Student: What surface does this nanobody cover on its target, L-dopachrome isomerase from Streptophytina?

The target sequence is: MPTLNLFTNIPVDAVTTSDILKDATKALSKIIGKPESYVMVVMHGGVPIVFAGTEAPAAFAEVISIGGLGQSVNAKLSSTIADILQTKLSIDSSRFYIKFFDSPRPFFGFNGTTF

The starting nanobody is: QVQLVESGGALVQPGGSLRLSCAASGFTFRIRVVRWYRQAPGKEREWVAAIALRTGYTTYEDSVKGRFTISRDDARNTVYLQMNSLKPEDTAVYYCAARVASRSPGYDPSEDRHHWGQGTQVTVSS

Co-folded model of the target and the binder:
């Protein structure tokens, strides 16, 4: 159920995309404390983004989870995802927004029903 | 100003090992990522490995995966490149580079926030 939805204006090739998806999956699982089998990571490369009036490299992300979020966890997620993006895509952490959403079970669907 | 000094380059036989050091000084708290690059004679400089200093996240170029390991010693402000199973094609000048923090989202990330060392020669030869 941990879900990372990730957008960037950087075009990202298939190999780099696969690496980011794998590393982000491990990070979400480890930091939130939930099995990798329930983690989803979605990558949207080459999406138009303007941040602070400029189209320089930027990213936006959303993390959705049924529990497991909080001040400490969210700070670790923010820094970890930022570091993946900076090392893989050269996106500065100062041009990256990440938002965290705690979802009640009835508001998260899976397998034809809710959790 | 961030300053970087590489050391540890040497002549080694194929199959041998070396550990390179990248010692940082000056405003080191601003460094976010350290990367190793290499440049063989007549070739363009190529990326080898990177470490994000905030979390310890590492990544490697495919040809060195499993042979090279990037690591750090925060107390000494030093990043290392452990090179094992060296091949003649690893012969190059090795550079470390640091990327420093920006404080503002409007700051152009292409500006001169990269700092380079002078390089250290690694030669793999019989």
């Amino acid at each position: 159920m941990p879900t990372l939805n990730l957008f960037t204006n950087i075009p990202v090739d298939a190999v780099t995309t696969s690496d980011i998806l794998k590393d982000a999956t491990k990070a979400l699982s480890k930091i939130i404390g939930k099995p990798e089998s329930y983690v989803m990571v979605v990558m949207h490369g080459g999406v138009p983004i303007v941040f602070a009036g400029t189209e320089a490299p930027a990213a936006f992300a959303e993390v959705i989870s049924i529990g497991g979020l909080g001040q400490s966890v969210n700070a670790k997620l923010s820094s970890t995802i930022a570091d993946i993006l900076q090392t893989k895509l050269s996106i500065d952490s100062s041009r990256f927004y990440i938002k965290f959403f705690d979802s009640p079970r009835p508001f998260f669907g899976f397998n034809g029903t809710t959790f | 100003q961030v300053q970087l000094v590489e050391s540890g380059g040497a002549l080694v036989q194929p199959g041998g090992s070396l550990r390179l050091s990248c010692a940082a000084s000056g405003f080191t708290f601003r460094i976010r990522v350290v990367r190793w690059y290499r440049q063989a004679p007549g070739k363009e400089r190529e990326w080898v490995a990177a470490i994000a200093l905030r979390t310890g996240y590492t990544t490697y170029e495919d040809s060195v995966k499993g042979r090279f390991t990037i690591s750090r010693d925060d107390a000494r402000n030093t990043v290392y490149l452990q090179m094992n199973s060296l091949k003649p094609e690893d012969t190059a000048v090795y550079y470390c580079a640091a990327r420093v923090a920006s404080r503002s989202p409007g700051y152009d990330p292409s500006e001169d926030r990269h700092h380079w060392g002078q390089g250290t020669q690694v030669t793999v030869s019989s």

Tutor: It covers a helix carrying Ser79, Asp83, Ile84, Gln86, Thr87 and Lys88, along with nearby Asp23 and the loops around Ala52 and Asp92. The binder's CDR1 and CDR2 loops sit on the helix, while CDR3 reaches the target's loops. Numbering is sequential along each chain, with no antibody scheme. All structures and outcomes here are computed predictions, and none comes from a binding measurement.

Student: What happens with T55L as the first candidate?

Tutor: The binder's Thr55, in CDR2, rests on the target's Ser79 and Asp83, hydrogen bonding to Asp83 through both side chain and backbone. With leucine, the modelled interface deteriorates. No reliable placement emerges, probably because leucine adds bulk and has no hydroxyl to offer the aspartate.

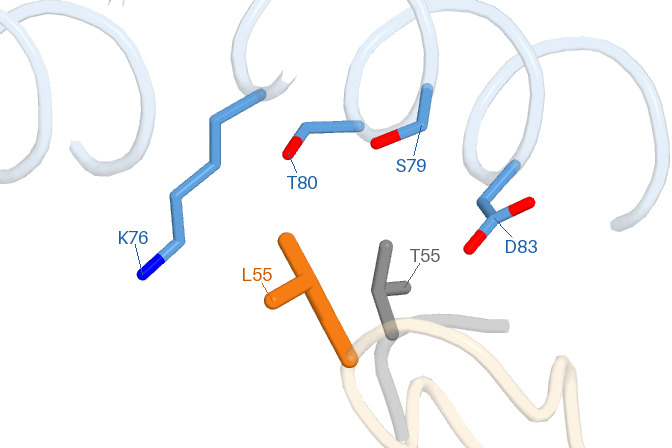
T55L near target Ser79 and Asp83, with the old side chain gray, the new one orange and target residues blue. In every panel, a dashed line is a polar contact in that particular model; the text goes by what most predictions agree on, which may be fewer bonds.

Student: And V33Q, in CDR1?

Tutor: The binder's Val33 lies against the target's Gln86 and Thr87. This candidate is less likely to bind, by the model. Its position on the target is uncertain, but a longer, polar side chain may fit poorly where compact valine sits.

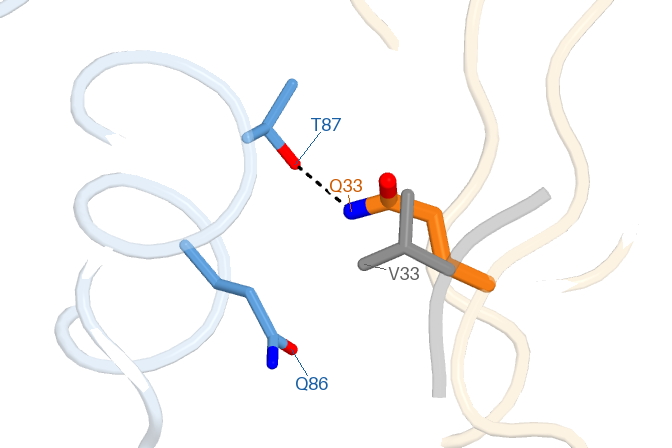
V33Q beside target Gln86 and Thr87.

Student: What does R54H do?

Tutor: Arg54 in CDR2 forms a salt bridge with the target's Asp83, hydrogen bonds to Ser93 and touches Ser79. The modelled interface deteriorates with histidine, and no dependable pose results. Histidine is shorter and mostly neutral, so it presumably cannot replace arginine's reach or charge.

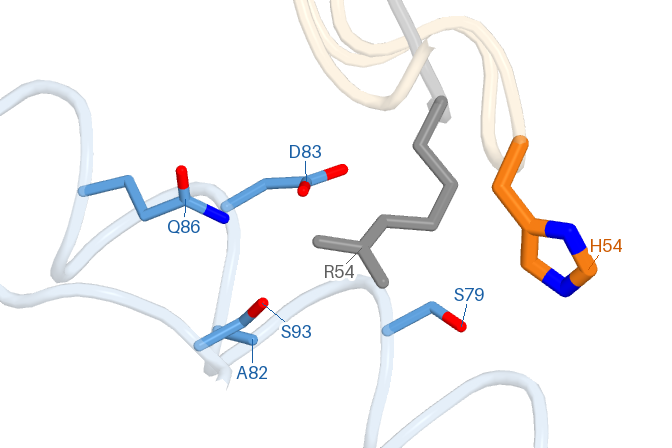
R54H with target Ser79, Asp83 and Ser93.

Student: How about Y57Q?

Tutor: Tyr57, also in CDR2, lies across the target's Asp23, Ile84 and Thr87 and hydrogen bonds to Asp23. By the model, glutamine makes binding less likely. The nanobody has no clear placement, which suggests that a polar tip alone cannot stand in for the broad ring.

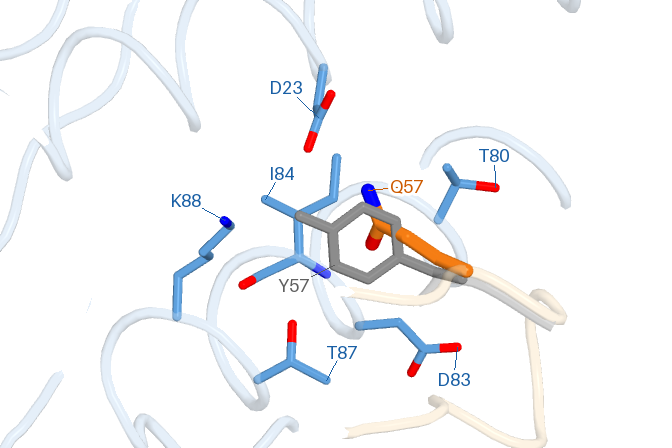
Y57Q laid onto the earlier design's pose, near target Asp23, Ile84 and Thr87.

Student: What about P109H, in CDR3?

Tutor: The binder's Pro109 makes no consistent contact with the target. The candidate is less likely to bind, by the model, and its docking is uncertain. Contacts do not explain this, though proline's rigidity may help shape the loop.

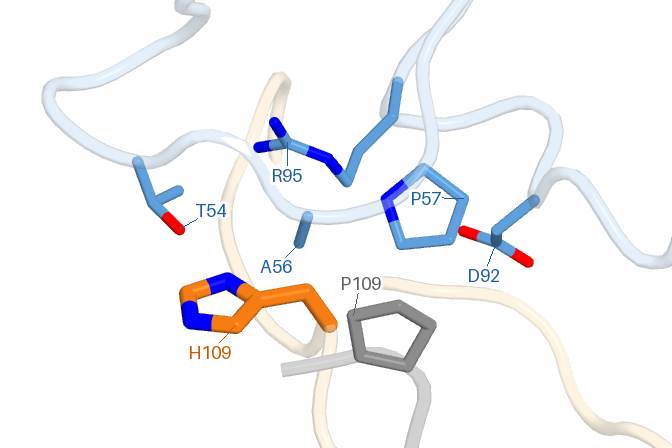
P109H with target Thr54, Ala56, Asp92 and Arg95.

Student: And S102L, in the same loop?

Tutor: The binder's Ser102 only grazes the target's Asp92 and Ser94. Here the modelled interface improves greatly, and this candidate replaces the start as the best design so far. Leu102 packs against the target's Asp92 and Arg95, and its backbone hydrogen bonds to Asp92. Elsewhere, binder Arg32 gains contact with target Gln86, and binder Tyr57 with target Asp83. Charged residues have carbon stems that leucine can rest on, which may steady CDR3 here.

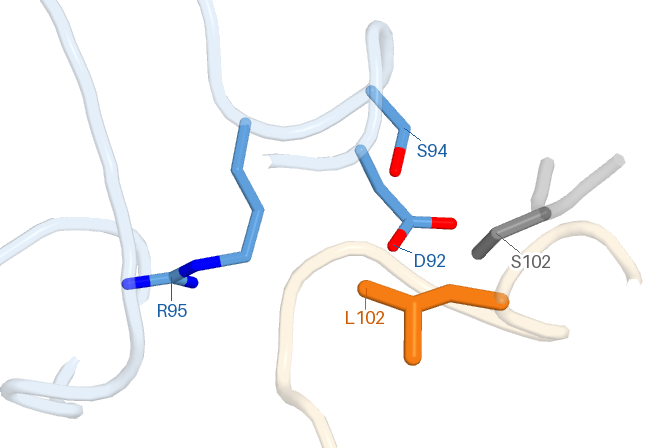
S102L beside target Asp92, Ser94 and Arg95.

Student: With Leu102 carried forward, what does Y57N do?

Tutor: The binder's Tyr57 now touches the target's Asp23, Asp83, Ile84 and Thr87, still hydrogen bonding to Asp23. Asparagine leaves the design far less likely to bind, by the model, with no settled pose. It is probably too short to span those residues.

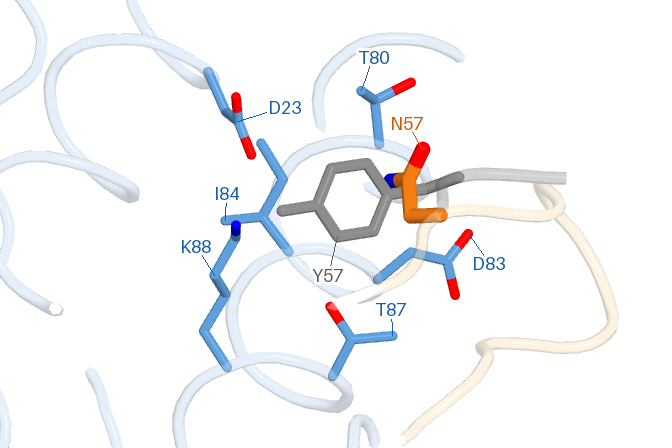
Y57N among target Asp23, Asp83, Ile84 and Thr87.

Student: And Y57H, which puts a different ring there?

Tutor: It replaces the same tyrosine, with the same packing and bond to target Asp23. The modelled interface deteriorates sharply, and the binder cannot be placed with confidence. Histidine's smaller ring may be unable to cover the helix and reach Asp23 at once.

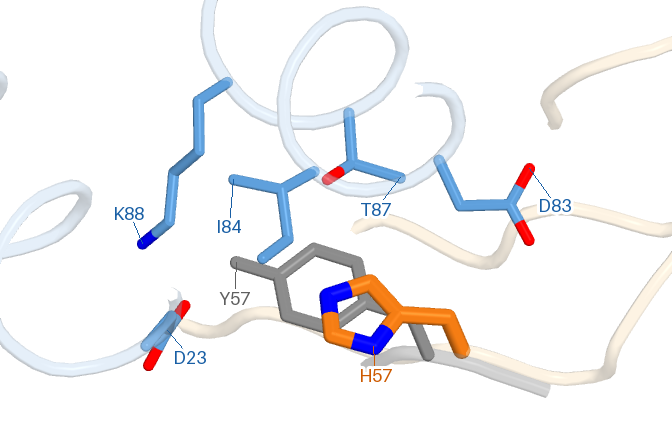
Y57H with target Asp23, Ile84 and Thr87.

Student: What comes of A52K?

Tutor: The binder's Ala52, in CDR2, sits against the target's Asp83. Binding becomes much less likely, by the model, and no trustworthy pose appears. Lysine could in principle pair with aspartate, but the likely problem is room: a methyl group fits where a long chain may not.

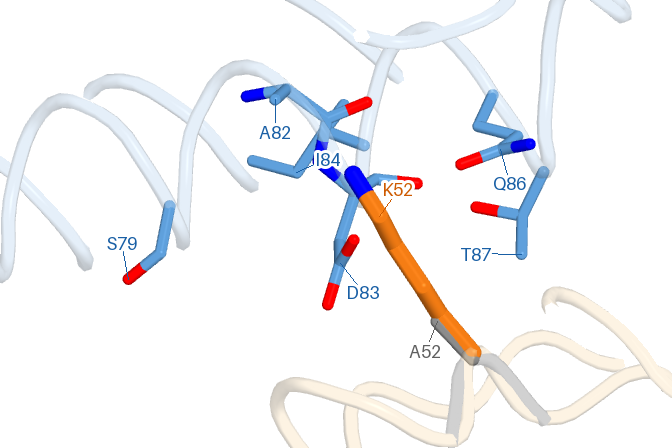
A52K laid onto the earlier design's pose, near target Asp83, Gln86 and Thr87.

Student: How does V33Q fare now that Leu102 is present?

Tutor: In this design the binder's Val33 rests on the target's Gln86. The modelled interface deteriorates greatly, again without a reliable placement. The extra grip in CDR3 apparently does not make up for glutamine at this spot.

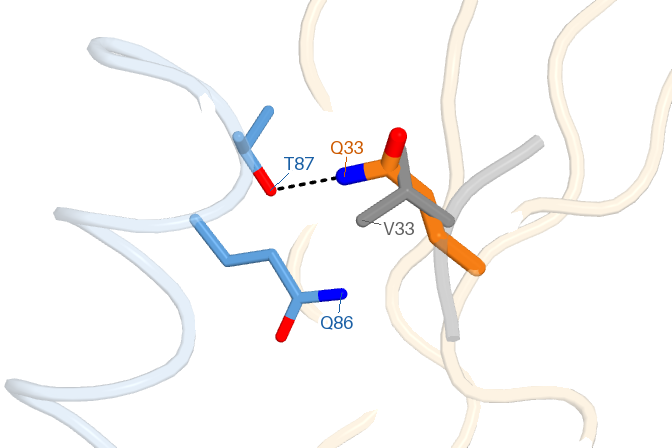
V33Q next to target Gln86 and Thr87.

Student: What about Y57V?

Tutor: This change removes the tyrosine that bonds to target Asp23 and covers Asp83, Ile84 and Thr87. The candidate is far less likely to bind, by the model, and its pose is unresolved. Since amides, a smaller ring and a small hydrophobic group all fall short, the site seems to need tyrosine's size, perhaps with its hydroxyl.

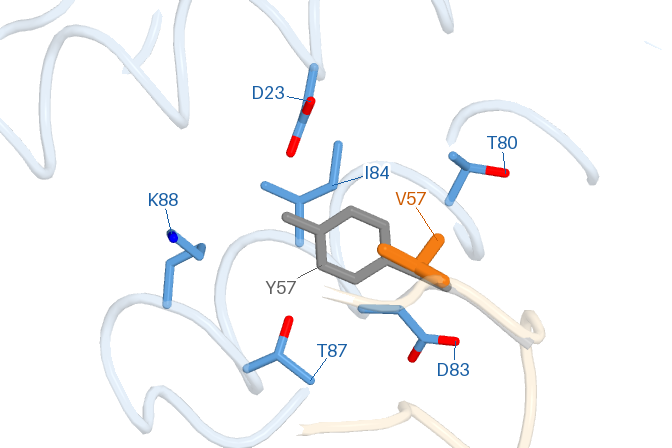
Y57V laid onto the earlier design's pose, among target Asp23, Asp83, Ile84 and Thr87.

Student: And G106M, back in CDR3?

Tutor: The binder's Gly106 brushes the target's Ala52, Thr54 and Arg95. With methionine the modelled interface improves, making this the best design so far. Met106 only skims target Ala52, so the contacts do not account for the gain. Replacing glycine may restrict the loop's flexibility.

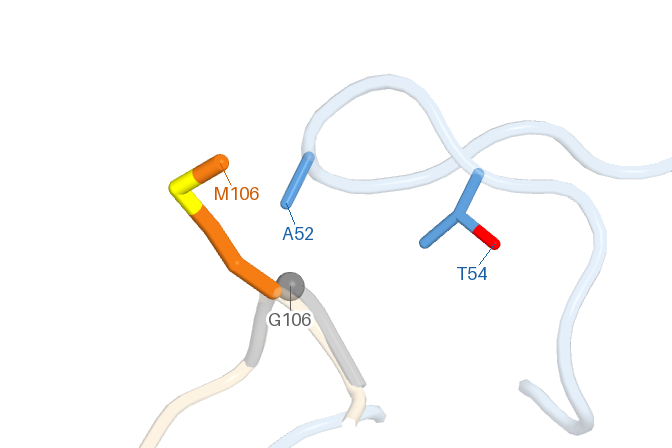
G106M near target Ala52 and Thr54.

Student: Starting from Leu102 and Met106, what does M106L do?

Tutor: The methionine has just that faint contact with target Ala52. Leucine makes the design less likely to bind, by the model, so Met106 stays. Yet Leu106 packs against target Ala52, and binder Arg113 regains a salt bridge with target Asp92. These contacts leave the result unexplained, though unbranched methionine may suit the loop better.

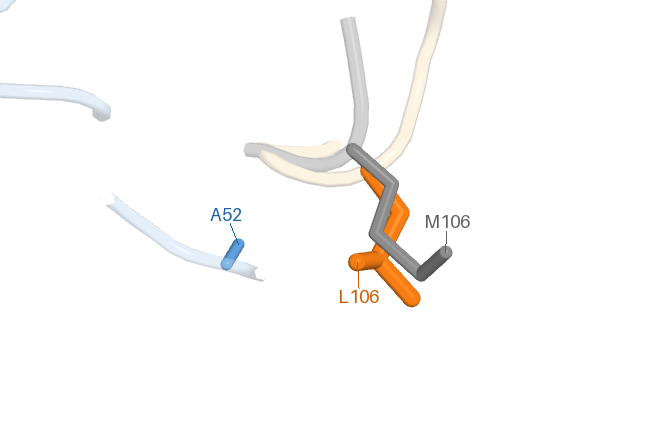
M106L beside target Ala52.

Student: What happens with R35T?

Tutor: Arg35 in CDR1 hydrogen bonds to the backbone of the target's Gln86 and Thr87. The modelled interface deteriorates badly. Thr35 has no lasting contact with the target, although the bridge from binder Arg113 to target Asp92 appears here too. Threonine probably lacks the length to reach the backbone oxygens near the helix's end.

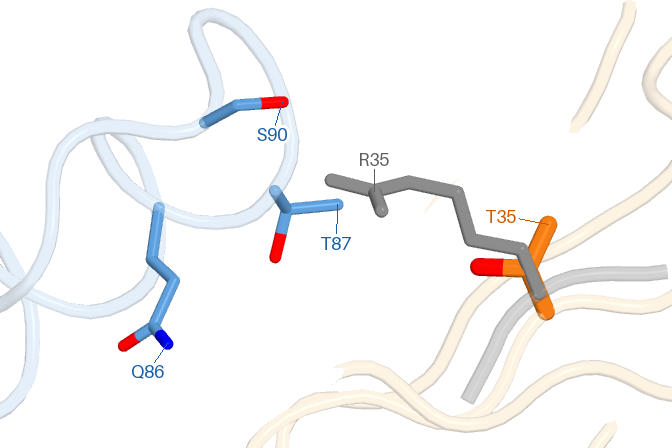
R35T with target Gln86, Thr87 and Ser90.

Student: And V33H?

Tutor: In the best design so far, Val33 touches the target's Gln86 and Thr87. By the model, this candidate is much less likely to bind. His33 packs against Gln86 and hydrogen bonds to it, but no longer touches Thr87, and binder Arg35 loses its bond to the Gln86 backbone. The larger ring seems to gain its bond at a neighbour's expense.

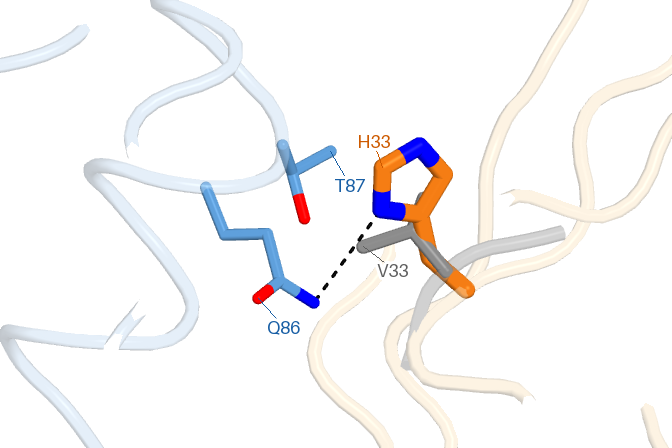
V33H near target Gln86 and Thr87.

Student: What does T59Y do?

Tutor: Thr59 in CDR2 leans on the target's Lys88 and hydrogen bonds to it. Tyrosine makes the modelled interface deteriorate severely, leaving no convincing pose. It also has a hydroxyl, but carries it much farther out, on a ring that may crowd the lysine.

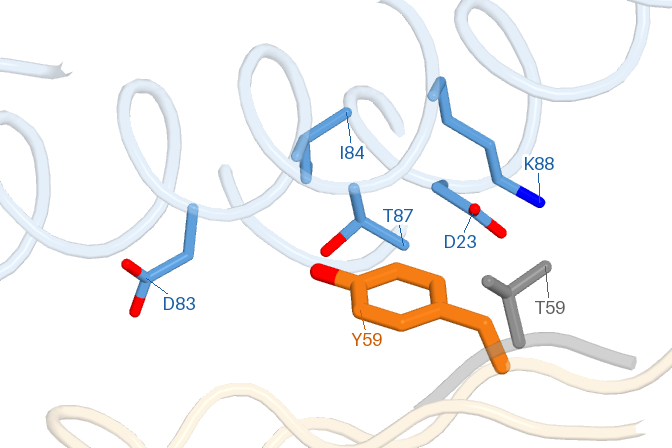
T59Y with target Asp23, Thr87 and Lys88.

Student: How about R99E, which reverses a charge?

Tutor: Arg99 in CDR3 pairs with target Asp92 in the starting design, but in the best design so far it merely grazes Gln86 and Ser90. With glutamate the candidate is more likely to bind, by the model, and the change is kept. Glu99 hydrogen bonds to the target's Gln86 and Ser90 and nestles against Ser90, while binder Arg54 gains packing on target Asp83. A shorter side chain that accepts hydrogen bonds appears to suit these two neutral, polar partners.

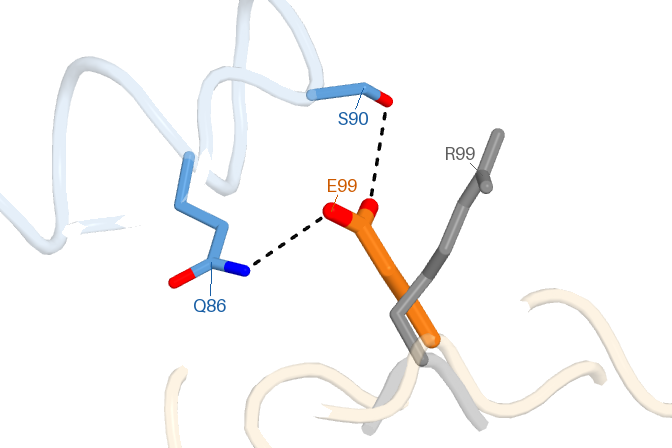
R99E beside target Gln86 and Ser90.

Student: With Glu99 in place, what about V33L?

Tutor: The binder's Val33 still sits on the target's Gln86 and Thr87. The modelled interface deteriorates with leucine. Leu33 touches the same two residues, so the contacts alone give no reason. Glutamine, histidine and leucine are all larger than valine, which points to a tight space.

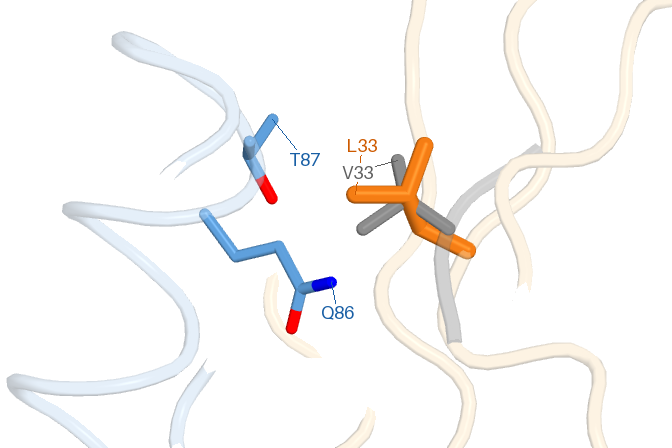
V33L with target Gln86 and Thr87.

Student: Which design is best overall?

Tutor: The one carrying R99E + S102L + G106M. By the model it is far more likely to bind than the start, and its interface is predicted with confidence.

Its sequence is: QVQLVESGGALVQPGGSLRLSCAASGFTFRIRVVRWYRQAPGKEREWVAAIALRTGYTTYEDSVKGRFTISRDDARNTVYLQMNSLKPEDTAVYYCAAEVALRSPMYDPSEDRHHWGQGTQVTVSS

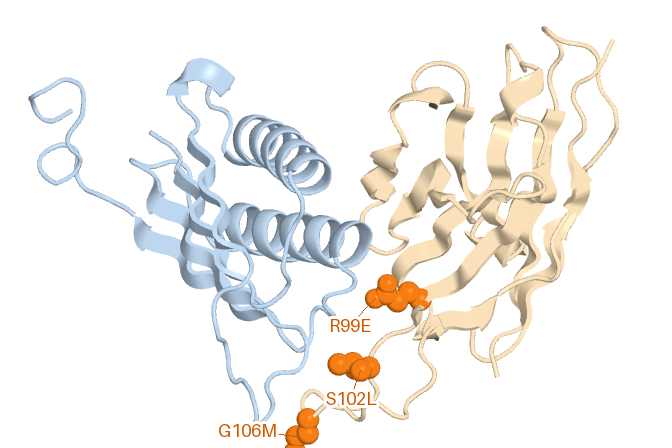
The whole final complex, with the target pale blue, the binder pale orange and the side chains that differ from the start as orange spheres.

Student: So what does this target want from a binder?

Tutor: The predictions favor a close fit along the target helix. Its Asp83 is met by the binder's long, positive Arg54, the hydroxyl of Thr55 and a small Ala52. The binder's Tyr57 supplies a large ring over target Ile84 and Thr87 and a bond to Asp23, while compact, polar Thr59 meets target Lys88. At the target's Gln86 and Thr87, they favor a small hydrophobic Val33 and an Arg35 long enough to reach the backbone.

In CDR3, they favor Glu99 as a hydrogen bond partner for target Gln86 and Ser90, and Leu102 for packing against target Asp92 and Arg95. Methionine is preferred at binder position 106 and proline at 109, though neither has much direct contact.

They argue against enlarging binder positions 33, 52, 55 or 59, shortening the arginines at 35 or 54, or putting anything smaller in place of Tyr57. An added contact is not enough to improve the prediction, especially when it costs an existing bond to the helix.